Antibody Fv variants against phosphoglucosamine mutase

The target was phosphoglucosamine mutase from Actinomycetes: MTVLPQELINVSVADKHAVAQAVSVKQAVADAEAELGERGRVLLRPSGTEQLVRVMVEATTLEAARGTAQRIADIVAKPLS

The starting Fv was: VH: QVQLQQSGPRLVRPSQTLSLTCAISGDSVSNSSVAWSWIRQSPSRGLEWLGRTLYFIQWQNDYAVSVKSRITVNPDTSRNQFTLQLNSVTPEDTALYYCARASIKKGILLGLPFDYWGQGTLVTVSS VL: QSALTQPASVSGSPGQSITISCTGTSSDIGGINLVNWYQQHPDKAPKVLLYEVSKRPSGVSSRFSGSKSGNTASLTISGLQAEDQADYHCSSDFEFNEVVFGGGTKLTVL

Folding the sequences together gives this model.
Amino acid sequence: MTVLPQELINVSVADKHAVAQAVSVKQAVADAEAELGERGRVLLRPSGTEQLVRVMVEATTLEAARGTAQRIADIVAKPLS
Amino acid sequence: QVQLQQSGPRLVRPSQTLSLTCAISGDSVSNSSVAWSWIRQSPSRGLEWLGRTLYFIQWQNDYAVSVKSRITVNPDTSRNQFTLQLNSVTPEDTALYYCARASIKKGILLGLPFDYWGQGTLVTVSS
Amino acid sequence: QSALTQPASVSGSPGQSITISCTGTSSDIGGINLVNWYQQHPDKAPKVLLYEVSKRPSGVSSRFSGSKSGNTASLTISGLQAEDQADYHCSSDFEFNEVVFGGGTKLTVL
């Protein structure tokens, strides 16, 4: 198998730059990478042209990819406290 | 060990398209843990990042504002390489061109160091 | 077109410590703890010295250290040696989508 299960969620946000640097978002990405281990990957990136953030997850199972992507997306959607 | 081998013409006429190729060994252009960039260097402008391509779930590109209207960076998975095309060149595009790899660390596409560089190609734009 | 500001040149004698500054704005260095430093000897490609402000890749001497305060990052070279004579470049991200470099600093070892 050359391709692991993947999930991509686009999250509309008020300020993509602030969200991408938020402590809660950085922590969520770090927690996800620790949970997924060496065979899972997370990529969070702001869109270059739109006020949205892409949450991209590759994992060994589709359930893990979807669950992790949705968990991060939920945190990204919440404003900073 | 990762190696980046550059090729392409060293002289380009004004208004033409500058095209360079970066062949990759020891890694894959579609490696989802890295990004592939073109960087140039001139005495007047120093190091100047031009753009990148990366694959994660889908192909993604970013370009420097100064060249965004003229640049394309294309991956070629079948030849394991990536190319620079810079249209409508002027003498101000004369520079030493590098390709470079950066590892995506901590799952965030931000602030990536360039850990492998090609050998450099000096391109002169002149009549 | 945001460029980071570095001194054009610095010099020091063997055994001394020197510091090279890299000043940007809140849109790059000031907003992000992700500053990289490169060493470049004549006719060679740049080599990563530091990443994420102060982290050293494997094989880079502990004589190289980095810090950041506000919009200014600093590279410090302690125990200066002849082979440290080179150009030094800083970089950061501008608004996440564009990598920006400093103008470079030529270090002369006296």

All structures and binding outcomes were predicted by a computer model, not measured.

Round 1. The edit H:K106N ranked better than the start and gave the new running best (H: marks the heavy chain, L: the light chain and no prefix the target, each numbered sequentially). In CDR-H3, the lysine had grazed V29 and E33, whereas the shorter, neutral asparagine grazed only V29. These marginal contacts did not explain the gain.

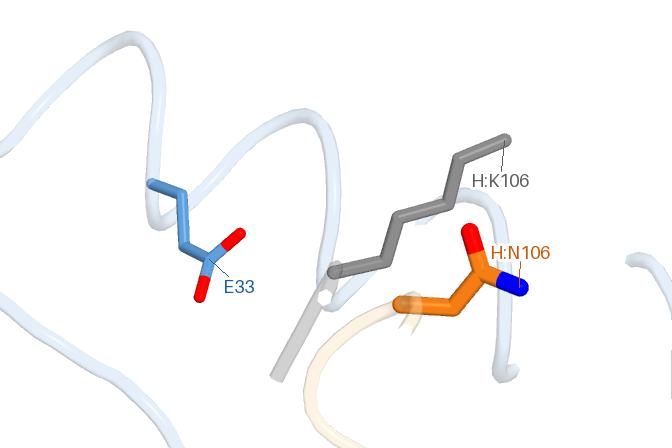
H:K106N near target E33, with the old side chain in gray, the new one in orange and the target in blue. These views use one predicted model apiece and draw its polar contacts as dashes; only those that persist from model to model count as bonds in the text.

Round 2. With H:Q60W in CDR-H2, predicted affinity was essentially unchanged, and the edit was not kept. The glutamine's hydrogen bond to R45 gave way to tryptophan packing against L8, R45, R54 and M56, and H:R52 no longer lay near the like-charged R45. These gains may have only offset the lost bond.

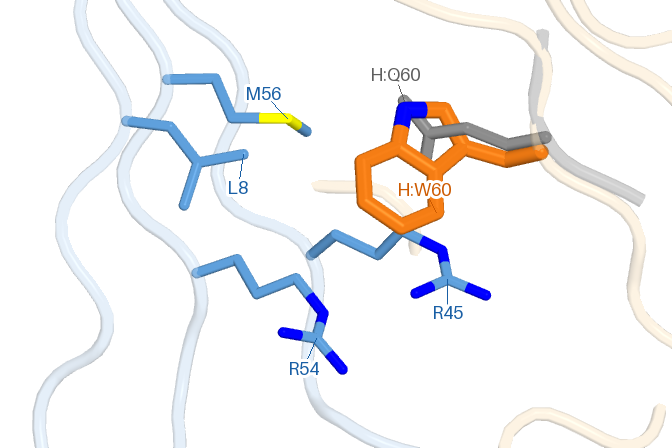
H:Q60W with target L8, R45, R54 and M56.

Round 3. H:I57S in CDR-H2 was predicted to be harmless but was not adopted. The isoleucine had rested on Q6 and M56; serine stayed against Q6 and hydrogen-bonded to it and to E58, while H:Y55 reached M1. Polar contacts apparently could stand in for hydrophobic bulk here.

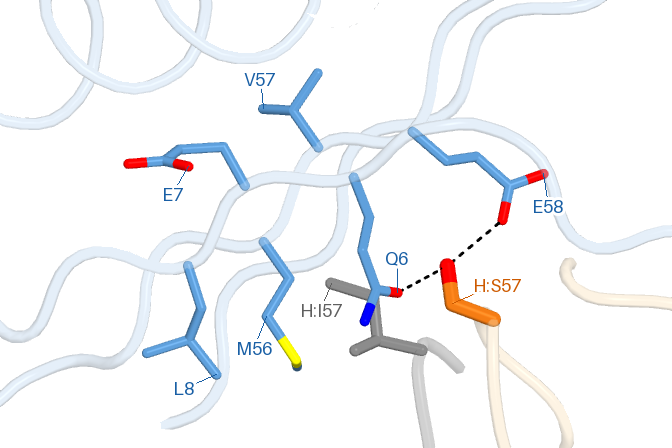
H:I57S with target Q6, M56, E58 and their neighbours.

Round 4. H:S32Q in CDR-H1 ranked level with the running best, which stood. The serine had bonded to R41 through both backbone and side chain. Glutamine instead lay against R41 and hydrogen-bonded to E58, seemingly an even exchange.

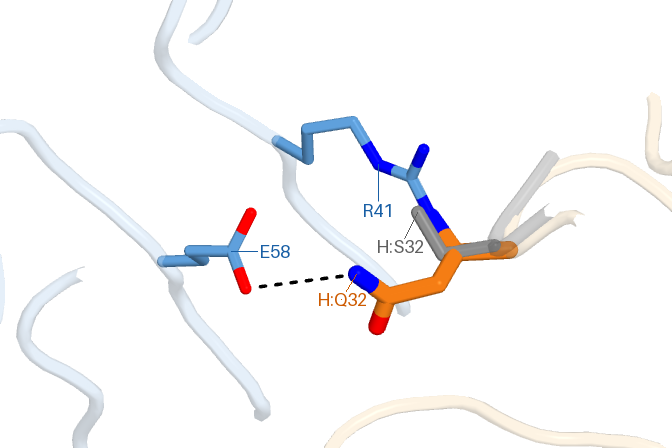
H:S32Q with target R41 and E58.

Round 5. Together, H:L54I, L:I32L and L:F96V left predicted affinity about the same, and none was retained. In CDR-H2, H:I54 lost the leucine's faint contacts with L43 and R45, while in CDR-L1, L:L32 met H17 instead of brushing Q21. In CDR-L3, L:V96 packed against K16, H17 and P46, where the running best's phenylalanine had no stable contact. L:L34 also reached Q21 and L:N97 bonded to R45, yet the added contacts brought no net benefit.

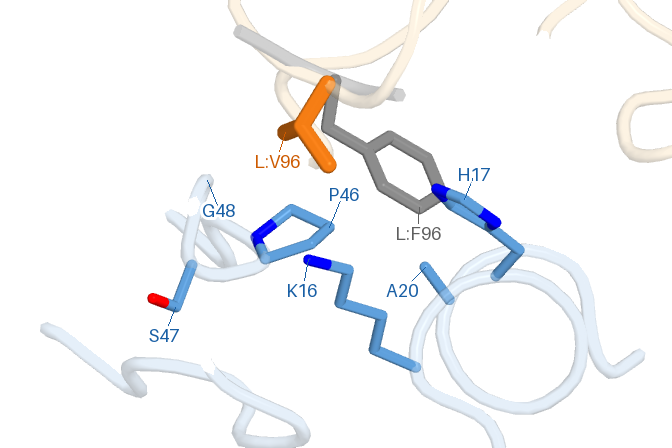
L:F96V with target K16, H17, P46 and nearby residues.

Round 6. H:L110F in CDR-H3 ranked about the same and was set aside. The ring extended the leucine's packing on Q21 to A20 and P46. However, L44 lost both its contact with H:I108 and its backbone hydrogen bond with H:L109, which may have cancelled the benefit.

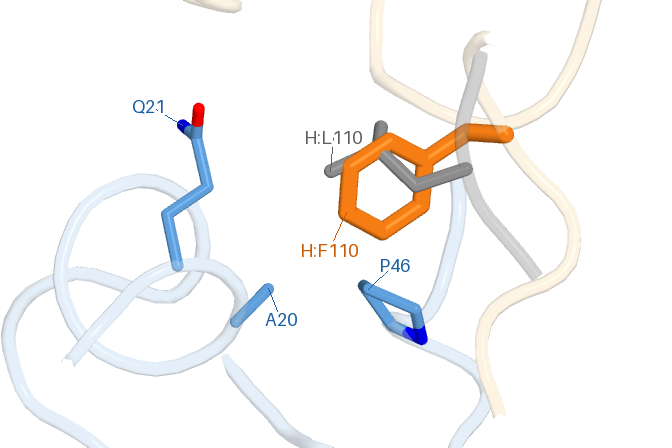
H:L110F with target A20, Q21 and P46.

Round 7. With L:F96K in CDR-L3, predicted affinity rose sharply, and the edit joined the running best. The phenylalanine had held no stable contact, and the lysine only grazed G48. Elsewhere, H:I108 gained packing on K26 and L:L34 on Q21. A charged side chain may suit this probably exposed position and let the loops settle better, but its own contacts did not account for so large an effect.

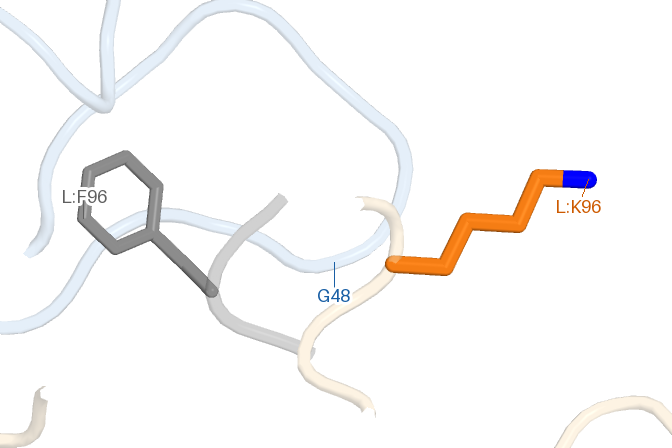
L:F96K near target G48, with the old binder superimposed on the new pose.

Round 8. The combination of H:F56I, H:I104H and H:L109M ranked far worse and was dropped. In CDR-H2, H:F56 had covered R41, V42, L43 and M56 on the target's strands, whereas isoleucine reached only L43 and M56. In CDR-H3, H:H104 still touched L43 and H:M109 kept the backbone bond to L44. Among other shifts, L:N33 lost its bond to Q21. Removal of the broad ring was a plausible cause, though no edit was isolated.

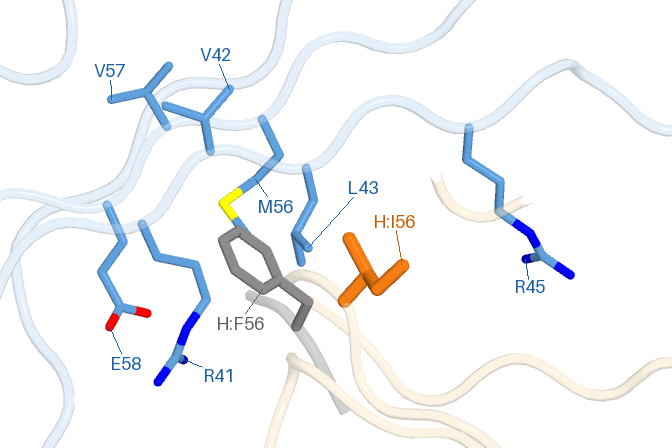
H:F56I with target strand residues including R41, V42, L43 and M56.

Round 9. H:S103G in CDR-H3 was predicted to be harmless, and the running best was unchanged. Neither residue made a lasting contact with the target, consistent with a minor role for this side chain.

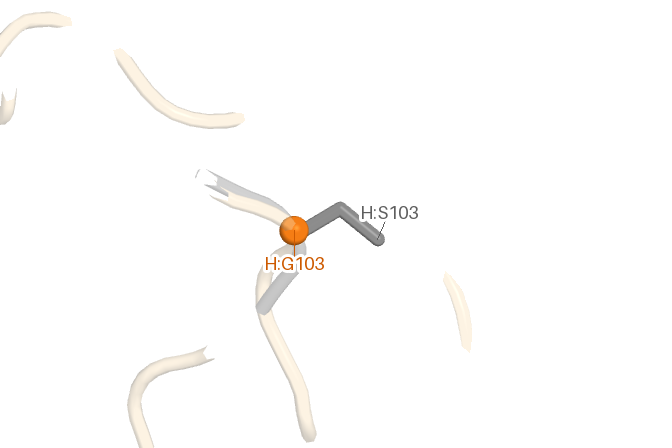
H:S103G, with no target residue close enough to be drawn.

Round 10. L:N97L in CDR-L3 made the Fv less likely to bind, by the model, and was not kept. The asparagine had hydrogen-bonded to the backbone of P46; leucine could only pack against P46 and G48. The bond from L:N33 to Q21 also disappeared. Nonpolar contact appeared to be a poor substitute for these polar links.

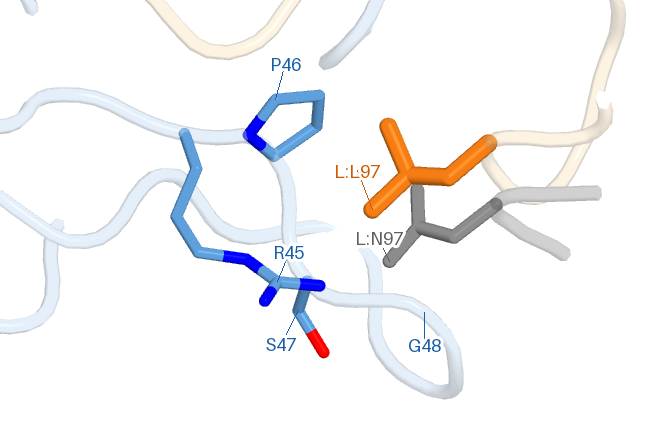
L:N97L with target R45, P46, S47 and G48.

Round 11. After H:F56V, H:I108V and L:K96L, predicted affinity fell steeply, and all were discarded. H:V56 retained only L43 of the ring's partners, and H:V108 in CDR-H3 kept L44 but lost K26. L:L96 packed against K16, H17 and P46, while H:I104 left L43 and both H:L110 and L:L34 left Q21. The smaller heavy-chain residues and the removal of the lysine could each have contributed.

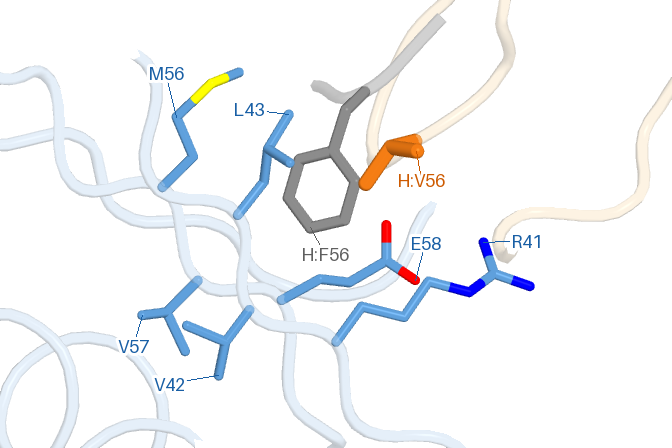
H:F56V with target R41, V42, L43, M56, V57 and E58.

Round 12. H:S32Q, H:I104E and L:F94L were jointly predicted to be very harmful and were not carried forward. H:Q32 leaned on R41, H:E104 remained against L43, and L:L94 in CDR-L3 lost a slight contact with H17. H:F56 traded R41 and V42 for R45 and R54. Since H:S32Q alone had been neutral on an earlier background, a carboxylate against hydrophobic L43 was a reasonable but unproven explanation.

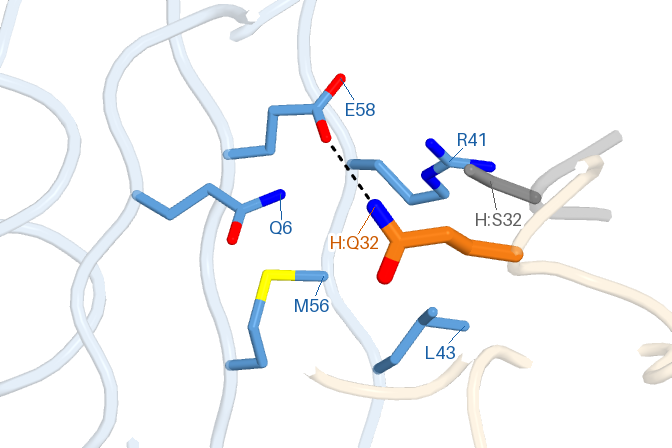
H:S32Q with target Q6, R41, L43, M56 and E58.

Round 13. The CDR-H3 edits H:I108K, H:L109M and H:L110Y ranked worse, leaving the running best in place. The original residues had packed against Q21, K26, L44 and R45 and paired with the L44 backbone. The variant took a different pose, with H:K108 disengaged, H:M109 on R41 and H:Y110 bonded to E33. This suggested that the aliphatic stretch as a whole helped to position the Fv.

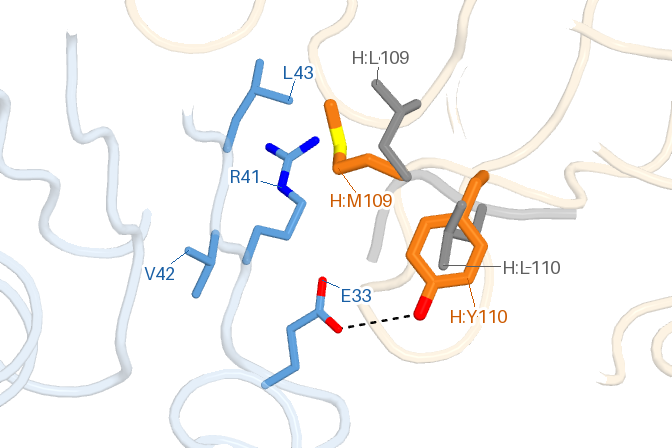
H:L109M and H:L110Y with target E33, R41, V42 and L43, the old binder overlaid on the new pose.

Round 14. With H:S33R, H:Y55H and H:I57G, predicted affinity increased, and all three entered the running best. In CDR-H1, H:R33 packed against R41 despite their like charges, where the serine had made no stable contact. In CDR-H2, neither H:Y55 nor H:H55 engaged the target, and H:G57 gave up packing on Q6 and M56, merely skimming Q6 and E58. H:F56 gained E58 and H:I108 gained V29. Glycine may have made room for the neighbouring ring, but the gain could not be assigned to one edit.

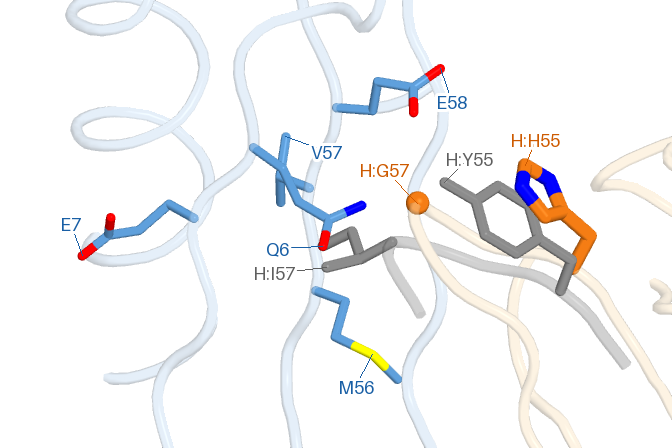
H:I57G and H:Y55H with target Q6, E7, M56, V57 and E58.

Round 15. H:L109R in CDR-H3 ranked far worse and was rejected. The leucine had lain against R45 and formed a backbone hydrogen bond with L44; arginine only brushed Q21 and L44. The pose shifted, and new links, including a salt bridge from H:R33 to E58, came with lost packing on V29, V42 and M56. A positive charge beside R45 probably unseated the loop.

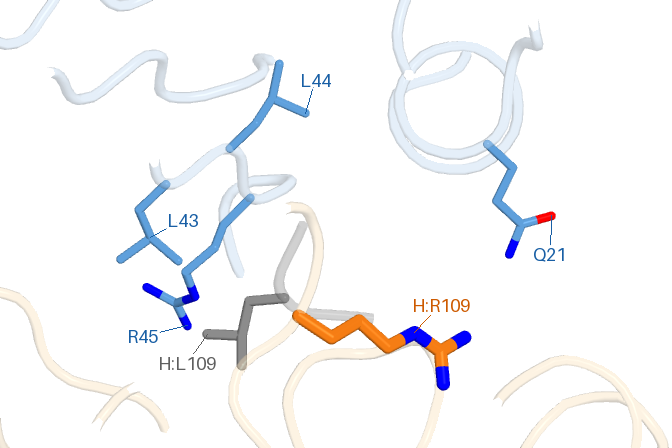
H:L109R with target Q21, L43, L44 and R45.

Round 16. Following L:I32Y in CDR-L1, predicted affinity decreased, so the isoleucine stayed. It had packed against H17, whereas tyrosine also hydrogen-bonded to H17 and reached Q21, and H:L110 gained A20 and P46. The richer contacts left the decline unexplained.

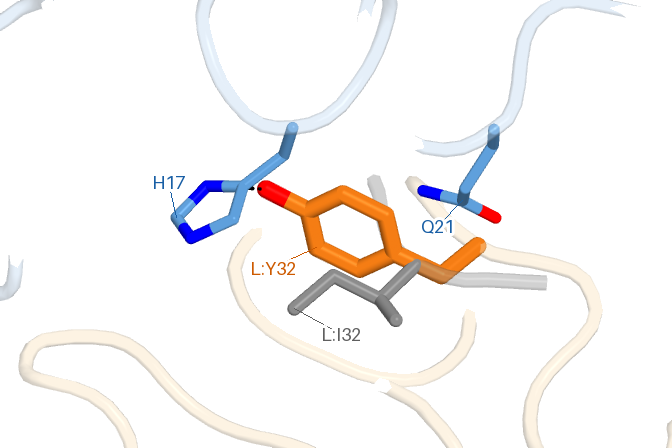
L:I32Y with target H17 and Q21.

Round 17. H:F56Y, H:G107S and H:L109F made the Fv far less likely to bind, by the model, and none was kept. Previously, H:F56 had covered a broad strand surface, and H:G107 and H:L109 had both paired with the L44 backbone. The variant could not be placed reliably, so its contacts were unknown. Added bulk at any of these closely fitted positions might have been responsible.

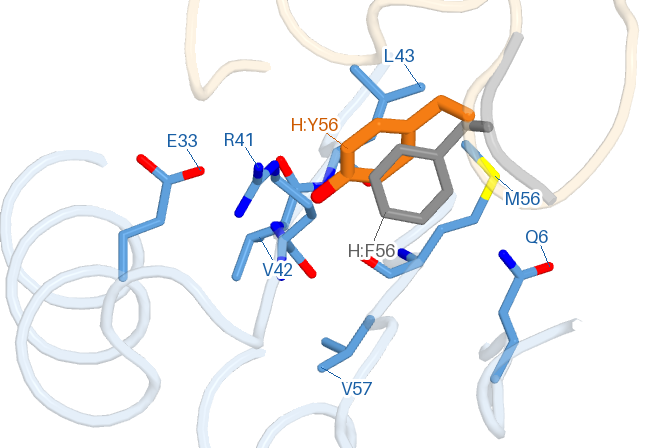
H:F56Y overlaid on the earlier design's pose, with target residues including R41, V42, L43 and M56.

Round 18. H:N106D in CDR-H3 ranked about the same and was not adopted. The asparagine had lightly touched V29 and E33, and aspartate grazed only V29. A negative charge seemed tolerable at this peripheral site.

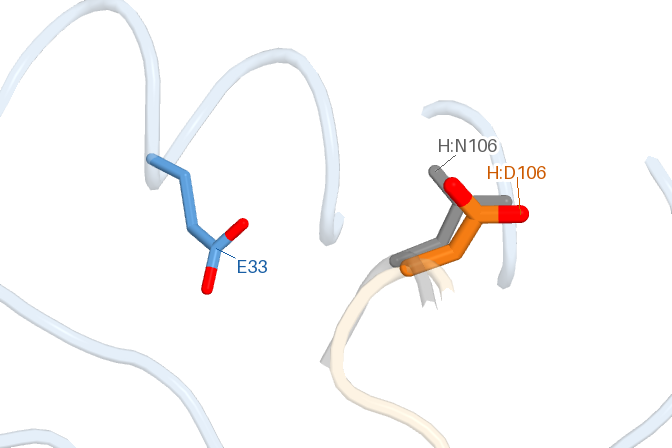
H:N106D near target E33.

The best design overall came from round 14. It carried H:S33R, H:Y55H, H:I57G, H:K106N and L:F96K, ranked far better than the start and had a confidently modelled interface.

Its sequence was: VH: QVQLQQSGPRLVRPSQTLSLTCAISGDSVSNSRVAWSWIRQSPSRGLEWLGRTLHFGQWQNDYAVSVKSRITVNPDTSRNQFTLQLNSVTPEDTALYYCARASIKNGILLGLPFDYWGQGTLVTVSS VL: QSALTQPASVSGSPGQSITISCTGTSSDIGGINLVNWYQQHPDKAPKVLLYEVSKRPSGVSSRFSGSKSGNTASLTISGLQAEDQADYHCSSDFEKNEVVFGGGTKLTVL

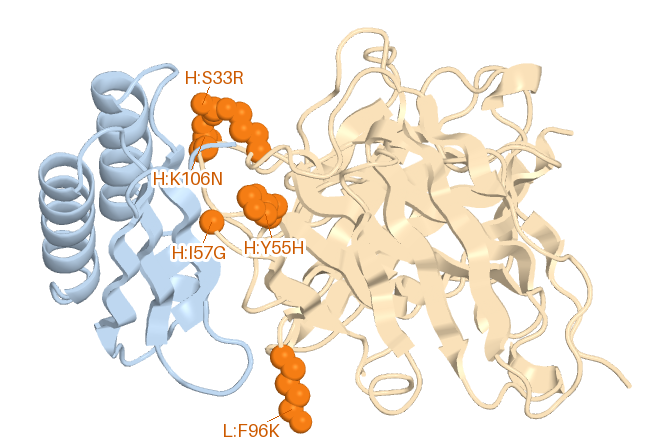
The final complex, with the target in pale blue, the binder in pale orange and side chains that differ from the start as orange spheres.

Overall, the predictions favored a binder anchored on the target's strand from R41 to P46. In CDR-H3, H:G107 and H:L109 paired with the L44 backbone, while aliphatic H:I104, H:I108 and H:L110 covered L43, L44 and the helical residues Q21, K26 and V29. In CDR-H2, the phenyl ring of H:F56 spread across Q6, R41 to L43 and M56 to E58. Every variant that replaced it ranked far worse, although each carried other edits.

Around this core, the favored design met R45 with a hydrogen bond from H:Q60 and a salt bridge from H:D62. It held the P46 backbone with the amide of L:N97, Q21 with the CDR-L1 backbone and H17 with aliphatic L:I32. At the rim, the predictions preferred lysine to phenylalanine at L:96 and asparagine to lysine at H:106, and they accepted a small residue at H:57. They argued against arginine at H:109, leucine at L:97 and tyrosine at L:32 and, less certainly, against charge at H:104 or H:108. Additional contacts alone were no reliable guide to higher predicted affinity.